The starting design is an antibody Fv of 227 residues that sits across helices and loops of a glyoxalase/bleomycin resistance/dioxygenase family protein from Hamadaea. All structures and binding outcomes described here are computed, and none is confirmed by measurement. Numbering is sequential along each chain.

Target sequence: MFRDPFPIFLTDDITVMTAFYRDLLGFGETYRFPPSHEDEPEFVVLSLGGAQFGFGRAGSVPLHGRLRSLETGNRVEVCVYTDDVDEAVAMLRDHGTPVLFEPADQPWGERAAYVADPDGNPVLIVARI

Starting design: VH: EVQLVESGGGLVQPGGSLRLSCAASGFTVKFYRIHWVRQSPGKGLEWVARILHQYDSTRYADSVKGRFTISADTSKNTAYLQMNSLRAEDTAIYYCSRIPQIGTRAFDYWGQGTLVTVSS VL: DIQMTQSPILLSASVGDRVTITCRASQDIGSNLAWYQQRTNGSPRLLIYSASTLHSGVPSRFSGSRSGTDFTLTISSLQPEDIADYYCQQTFIFPRTFGAGTKVEIK

The predicted pose of the binder on its target:
Amino acid sequence: MFRDPFPIFLTDDITVMTAFYRDLLGFGETYRFPPSHEDEPEFVVLSLGGAQFGFGRAGSVPLHGRLRSLETGNRVEVCVYTDDVDEAVAMLRDHGTPVLFEPADQPWGERAAYVADPDGNPVLIVARI
Amino acid sequence: EVQLVESGGGLVQPGGSLRLSCAASGFTVKFYRIHWVRQSPGKGLEWVARILHQYDSTRYADSVKGRFTISADTSKNTAYLQMNSLRAEDTAIYYCSRIPQIGTRAFDYWGQGTLVTVSS
Amino acid sequence: DIQMTQSPILLSASVGDRVTITCRASQDIGSNLAWYQQRTNGSPRLLIYSASTLHSGVPSRFSGSRSGTDFTLTISSLQPEDIADYYCQQTFIFPRTFGAGTKVEIK
Repeated sequence: MFRDPFPIFLTDDITVMTAFYRDLLGFGETYRFPPSHEDEPEFVVLSLGGAQFGFGRAGSVPLHGRLRSLETGNRVEVCVYTDDVDEAVAMLRDHGTPVLFEPADQPWGERAAYVADPDGNPVLIVARI
Repeated sequence: EVQLVESGGGLVQPGGSLRLSCAASGFTVKFYRIHWVRQSPGKGLEWVARILHQYDSTRYADSVKGRFTISADTSKNTAYLQMNSLRAEDTAIYYCSRIPQIGTRAFDYWGQGTLVTVSS
Repeated sequence: DIQMTQSPILLSASVGDRVTITCRASQDIGSNLAWYQQRTNGSPRLLIYSASTLHSGVPSRFSGSRSGTDFTLTISSLQPEDIADYYCQQTFIFPRTFGAGTKVEIK
């Protein structure tokens, strides 16, 4: 039996990625390896509202160094719900976050925008209309 | 429009200290990754350090860890490289450069460089 | 650390020649590779990023390609202003590392 699924993003800049999701998107850090703050961590887990995702260090020899990055194009994105997409995007823009697509109403009944995290991954900011 | 201007290079004895400045215009230093890269005849281009001031995040090459400190003053839109315990192998032209926020992690703008010579 | 092995060290060619410079990464870096030009007494200038994407303002005679861990910078018709040193750089992981450079000159 399987349990506790969550995605892991590979990055060479775990500290910066953690800070974006923790400080701007409100995730809580629940795990860090190694626990020392002197070195770039190998692995971090964040959670928000019972959901988890993590960051692993790209190019790590024991595990991640055997994986290669995909070519161009995004195959995975983060999706977060908010009460007001326009306010959330304005706050993120004020903190220097690139906006990839401005807030707009979508045919499926949601208002959505995209921002970029510090690695350039799309983050979907969404609310029901 | 985007400019980076290095200053503060000079001649210094081994074991000495020097502070380099990187004055930026056309963008806000706080929100961009700012790097120092040095160039010498023996080692070519060598990455030295990076700051992303927004998140108080710094990274250093192993060859300079513990001796160099990268920092920024957002009120002056300027990054700095404090170089302590200098060695002959630190002799190089020091460039500051940035990475754009999206699209690539390559260095899209470079300053003109400032020469550091470490010699007895 | 990822080693970037660049060849040739020196390339002599005539104006109008097709020029090819190669760079090999010591491990898979995907397309995370940039090419820079540095003229005498100048700073590096970004030519190509993501292995094959031409940076804004760079002449179309420059192109880049990738085959596995081998990367190529091509100048389709060498011009006098292309006399410079050329460097590759991996943009995949820290520390960022550069090739040793290729000097291009007119014979």

One part of the interface is charged. Heavy-chain R33, R50, R59 and R105 and light-chain R96 form salt bridges with an acidic patch made of target D12, D13, E40 and D119. Another part is largely nonpolar: heavy-chain L52 and Y55 lie against the target helix carrying V16, while heavy-chain F31, Q101 and I102 cover the target segment from H95 to P98. Light-chain F92, I93 and F94 rest on the surface formed by target A58 and D12, and light-chain D28, S31 and R66 reach the target loop carrying R68 and E71. Each trial changes the best design so far, called the parent.

Trial 1 makes heavy-chain R105->K in CDR-H3, where the arginine pairs with target D12 and D119. The change is predicted to favor complex formation. Lysine keeps both salt bridges, although light-chain S31 loses its hydrogen bond to target E71. The smaller charged group may fit better between the carboxylates, but the contacts do not establish this. The variant becomes the parent.

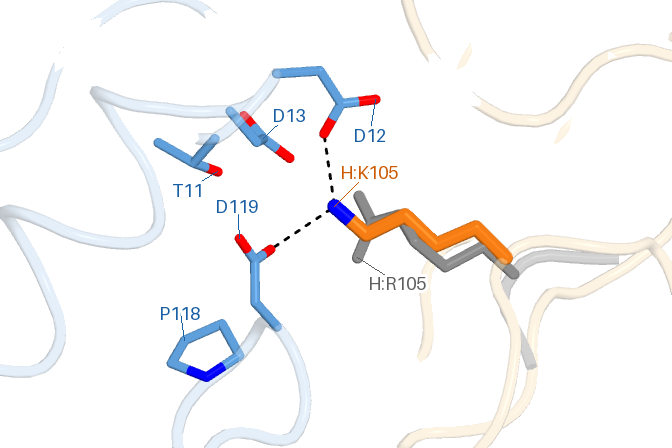
Heavy-chain R105->K is shown with the old side chain in gray, the new one in orange, and target residues including D12, D13 and D119 in blue. Only one of the repeated predictions is pictured each time, with dashes for its possible hydrogen bonds; the text goes by what most predictions agree on, which may be fewer bonds.

Trial 2 combines heavy-chain Q101->I in CDR-H3 with light-chain G30->T in CDR-L1. The glutamine hydrogen-bonds to the backbone of target G96 and rests on P98, while the glycine grazes target S69. In simulations of the complex, the variant binds far less favorably than the parent, which is retained. No reliable pose emerges. Isoleucine cannot make the side-chain hydrogen bond, and threonine may restrict a loop that glycine leaves flexible, so either change could be responsible.

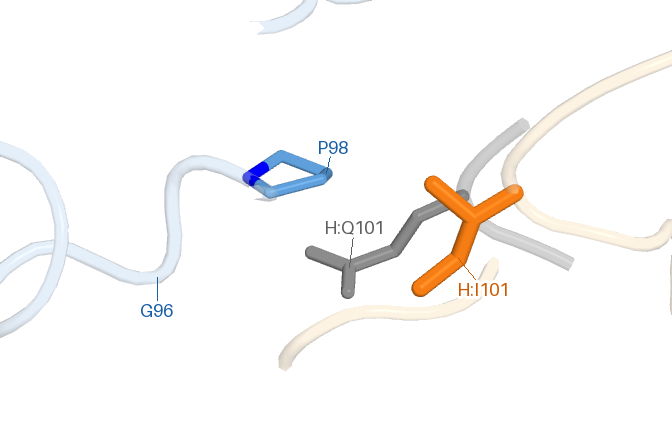
Heavy-chain Q101->I is shown with target G96 and P98.

Trial 3 makes heavy-chain T104->G at a CDR-H3 position with no lasting target contact. With glycine installed, the Fv is expected to be a roughly equivalent binder. Glycine also stays clear of the target, though heavy-chain I102 now lies against target L100 and heavy-chain K105 adds packing against target D119. These additions appear to count for little, and the parent is kept.

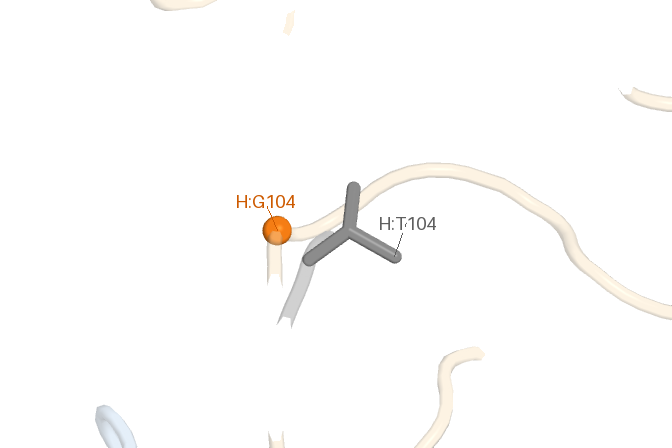
Heavy-chain T104->G is shown with no target residue close enough to draw.

Trial 4 makes heavy-chain Y55->N in CDR-H2, where the ring lies on target V16, A19 and F20. The change is predicted to strongly disfavor complex formation and is not kept. The variant cannot be placed on the target with confidence. A short, polar amide is probably a poor substitute for a broad ring on this hydrophobic helix face.

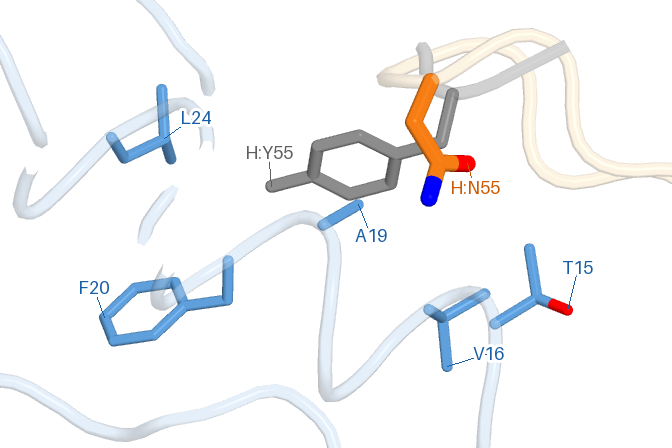
Heavy-chain Y55->N is shown with target residues including V16, A19 and F20.

Trial 5 pairs heavy-chain R33->P in CDR-H1 with light-chain F92->V in CDR-L3. In the parent, the arginine forms salt bridges with target D13 and D119 and a hydrogen bond to the P118 backbone, and the phenylalanine covers target A58 and G59. The modelled variant binds much less favorably than the parent and is dropped. Its position on the target is uncertain. Proline removes a charged hydrogen-bond donor and constrains the backbone, while valine offers less packing surface, but their effects cannot be separated.

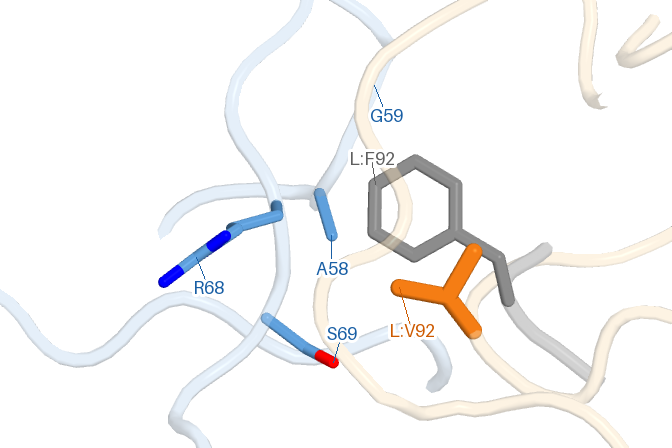
Light-chain F92->V is shown with target A58, G59, R68 and S69.

Trial 6 combines heavy-chain F31->Y in CDR-H1 with heavy-chain R50->N in CDR-H2. The phenylalanine rests on target H95 and G96, and the arginine pairs with target D13. With both installed, the Fv is predicted to be an inferior binder, so the parent stands. Tyrosine keeps the packing and adds a hydrogen bond to the target D94 backbone, but asparagine makes no stable contact. Heavy-chain R33 also loses its bonds to target P118 and D119. Disruption around the acidic patch is a plausible cause, although neither change is tested alone.

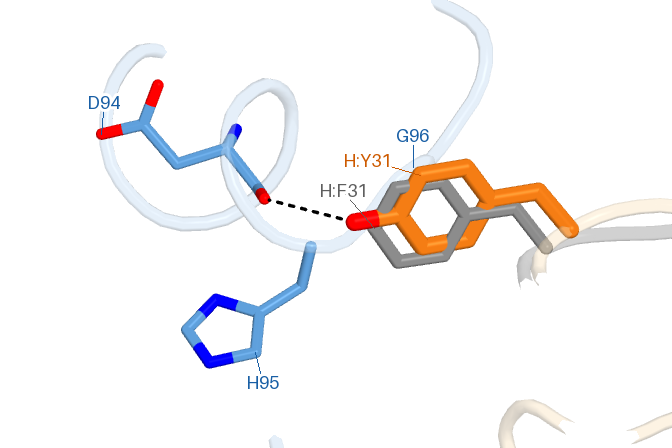
Heavy-chain F31->Y is shown with target D94, H95 and G96.

Trial 7 makes heavy-chain L52->F and Q54->N in CDR-H2. The leucine touches target V16, and the glutamine hydrogen-bonds to the target H95 backbone. Together the changes are predicted to favor complex formation. Both new residues keep those contacts, and heavy-chain Y55 extends its packing to target P118, while heavy-chain R33 loses its salt bridges to target D13 and D119. A larger ring and a shorter amide may seat the loop more snugly and outweigh that loss, though the credit belongs to the pair. This variant becomes the parent.

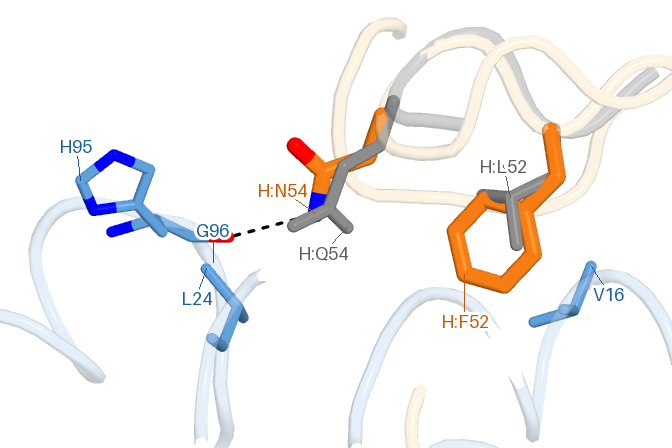
Heavy-chain L52->F and Q54->N are shown with target V16, L24, H95 and G96.

Trial 8 makes light-chain D28->N in CDR-L1, where the aspartate now hydrogen-bonds to the target S69 backbone. In simulations, the variant binds about as favorably as the parent, which is retained. Asparagine gives up the bond and only brushes target G65, suggesting that neither the bond nor the negative charge contributes much.

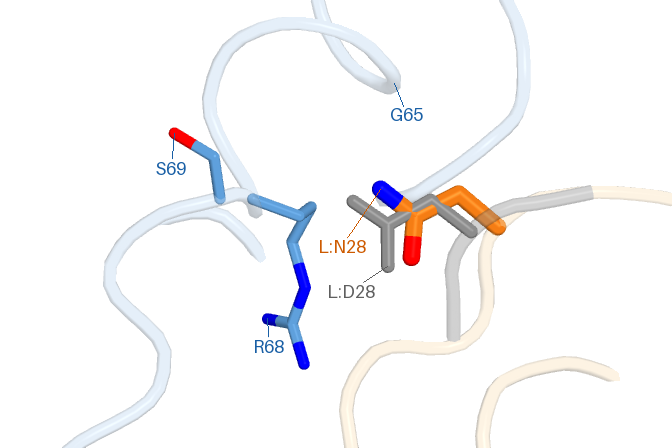
Light-chain D28->N is shown with target G65, R68 and S69.

Trial 9 makes heavy-chain Y32->H at a CDR-H1 position that does not steadily engage the target. With histidine installed, the Fv is expected to be a comparable binder. The new ring is no more engaged than the old one, which probably explains the result. The change is not carried forward.

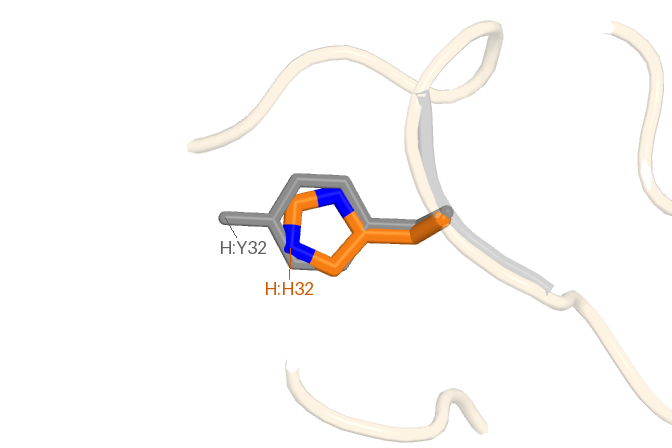
Heavy-chain Y32->H is shown with no target residue in drawing range.

Trial 10 combines heavy-chain F107->L in CDR-H3 with light-chain N32->R in CDR-L1. Neither original residue has a persistent target contact. The changes are predicted to leave complex formation essentially unaffected, and the parent stays. Leucine remains off the target, while arginine only skims target S69 and E71. A positive charge near a glutamate seems to offer little when no salt bridge forms.

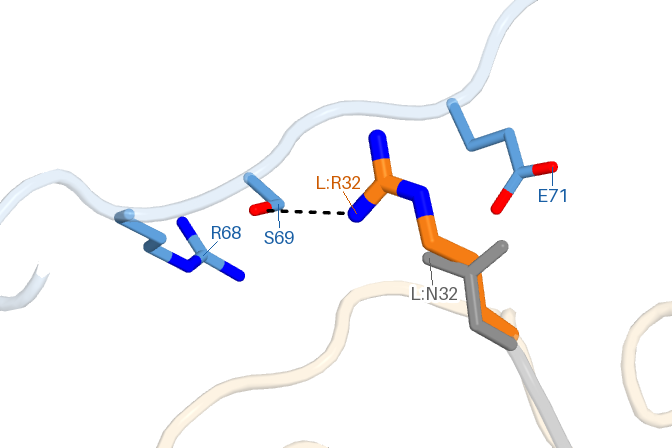
Light-chain N32->R is shown with target R68, S69 and E71.

Trial 11 pairs heavy-chain T28->I in CDR-H1 with light-chain D28->N. The threonine has no stable contact, and the aspartate bonds to the target S69 backbone. The modelled variant binds about as favorably as the parent and is set aside. Isoleucine finds no partner, and asparagine lightly touches target R68, again suggesting that the backbone bond is dispensable.

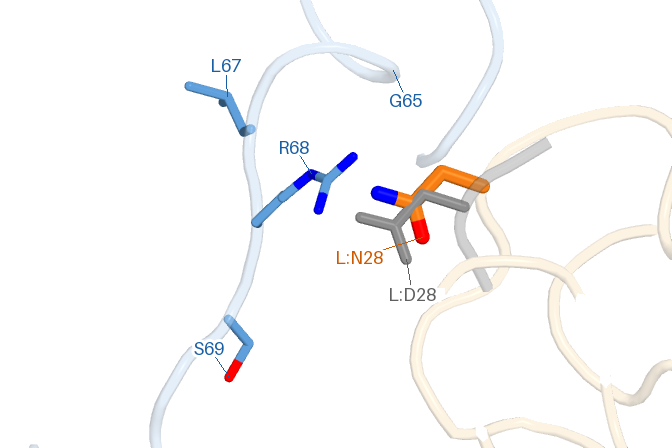
Light-chain D28->N is shown with target G65, L67, R68 and S69.

Trial 12 makes light-chain T91->Y in CDR-L3, where the threonine just reaches target D12. With tyrosine installed, the Fv is predicted to be a roughly equivalent binder. The contact with target D12 remains marginal, so the added ring apparently buries little new target surface. The parent is kept.

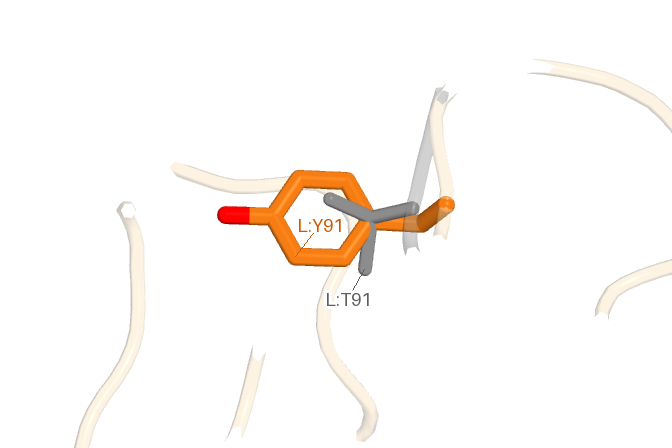
Light-chain T91->Y is shown with no target residue near enough to draw.

Trial 13 combines light-chain D28->N and N32->R, replacing the aspartate bonded to target S69 and an asparagine without a lasting contact. In simulations, the variant binds about as favorably as the parent and is not adopted. Light-chain N28 grazes target G65 and L67 through S69, while light-chain R32 hydrogen-bonds to target S69. Since D28->N alone is also neutral, the new bond probably adds little.

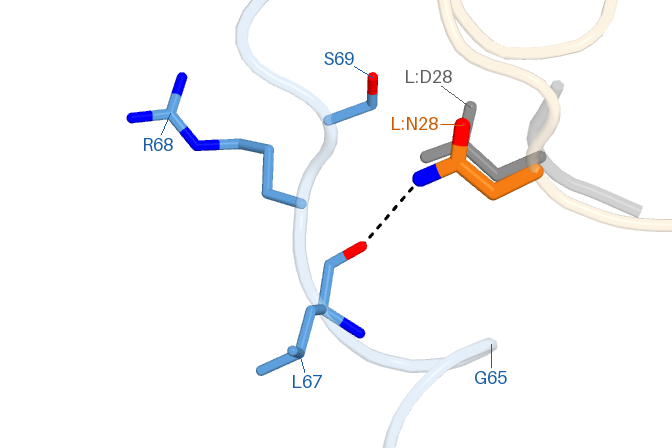
Light-chain D28->N is shown beside target G65, L67, R68 and S69.

Trial 14 makes heavy-chain N54->R and Y55->L in CDR-H2. The asparagine bonds to the target H95 backbone, and the tyrosine covers target V16, A19, F20 and P118. The changes are predicted to disfavor complex formation, and the parent is retained. Arginine lies against target H95 and G96, hydrogen-bonding to their backbones and to T97, and heavy-chain K105 adds packing against target D12. Leucine keeps the helix contacts but misses target P118. Loss of the ring may outweigh the new bonds, in keeping with trial 4, but the arginine could carry its own cost.

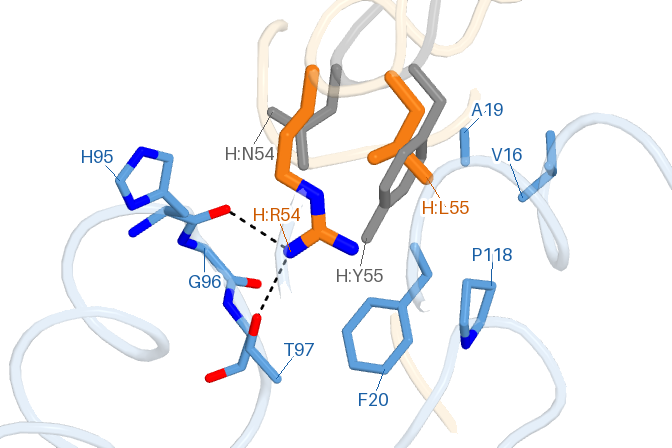
Heavy-chain N54->R and Y55->L are shown with target residues including V16, F20, H95 and P118.

Trial 15 makes light-chain F92->Y in CDR-L3, where the ring rests on target A58. With tyrosine installed, the Fv is expected to be a comparable binder, so the parent stands. Tyrosine covers target A58 and G59 and hydrogen-bonds to the G59 backbone. That bond may only repay the cost of taking the hydroxyl out of water.

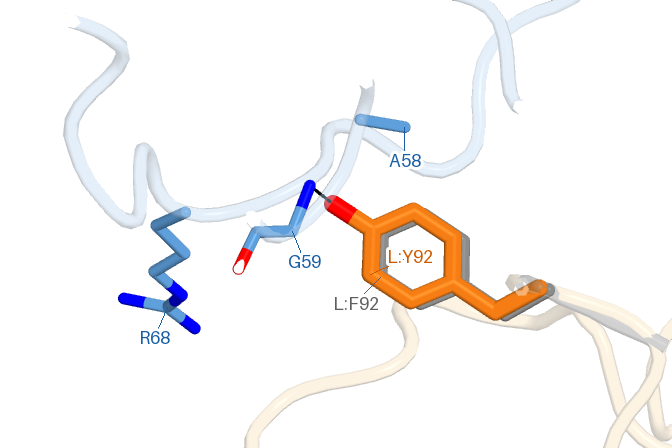
Light-chain F92->Y is shown with target A58, G59 and R68.

Trial 16 pairs heavy-chain H53->K in CDR-H2 with light-chain T53->N in CDR-L2. Neither original residue holds a target contact. The changes are predicted to leave complex formation largely unaffected and are not kept. The replacements also stay off the target, which probably accounts for the result.

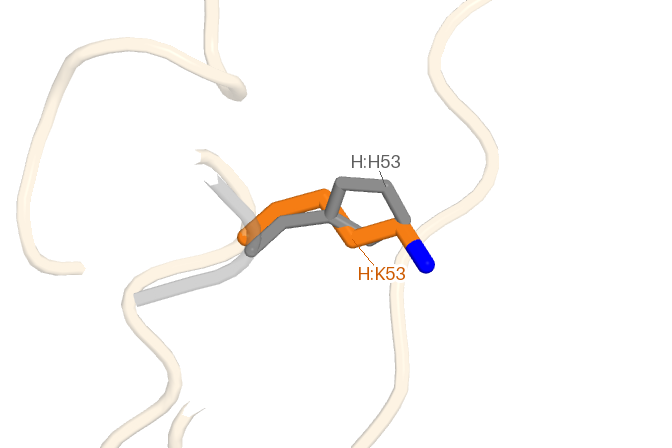
Heavy-chain H53->K is shown with no target residue close enough to include.

The best design overall is the trial 7 variant, which carries heavy-chain L52->F, Q54->N and R105->K and an unchanged light chain. It is predicted to bind far better than the starting design, with moderate confidence in the modelled interface.

Final design: VH: EVQLVESGGGLVQPGGSLRLSCAASGFTVKFYRIHWVRQSPGKGLEWVARIFHNYDSTRYADSVKGRFTISADTSKNTAYLQMNSLRAEDTAIYYCSRIPQIGTKAFDYWGQGTLVTVSS VL: DIQMTQSPILLSASVGDRVTITCRASQDIGSNLAWYQQRTNGSPRLLIYSASTLHSGVPSRFSGSRSGTDFTLTISSLQPEDIADYYCQQTFIFPRTFGAGTKVEIK

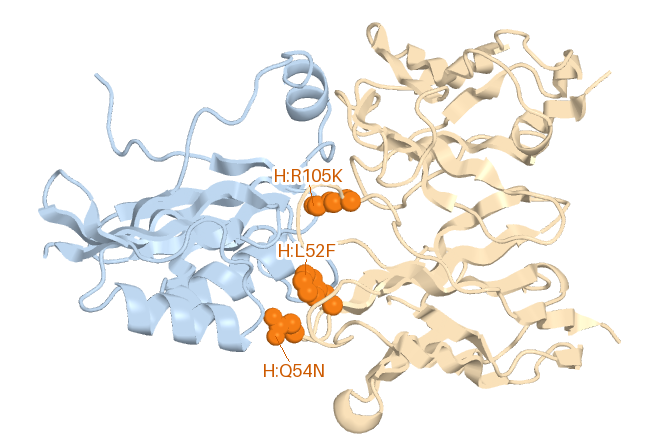
The whole final complex is shown with the target in pale blue, the binder in pale orange, and the side chains that differ from the start as orange spheres.

The predictions favor a binder that meets the target's acidic patch with positive charge and its hydrophobic helix with aromatic rings. Heavy-chain R50, R59 and K105 and light-chain R96 supply the charge, with lysine preferred to arginine at heavy-chain position 105. Heavy-chain Y55 covers target V16, A19, F20 and P118, and the favored loop pairs it with heavy-chain F52 and N54. Along target H95 to P98, the best design uses the amides of heavy-chain N54 and Q101 for backbone hydrogen bonds and the nonpolar heavy-chain F31 and I102 for packing. Light-chain positions 92 to 94 add hydrophobic cover near target A58 and D12, and position 92 accepts either phenylalanine or tyrosine.

The clearest change to avoid is a small polar residue in place of heavy-chain Y55. Variants that replace heavy-chain R33, R50 or Q101, or shrink light-chain F92, are also predicted to bind worse, though each carries a second change. Changes at positions off the target, or along the light-chain edge at positions 28 and 32, bring no predicted gain, and an added hydrogen bond is not in itself a sign of a better design.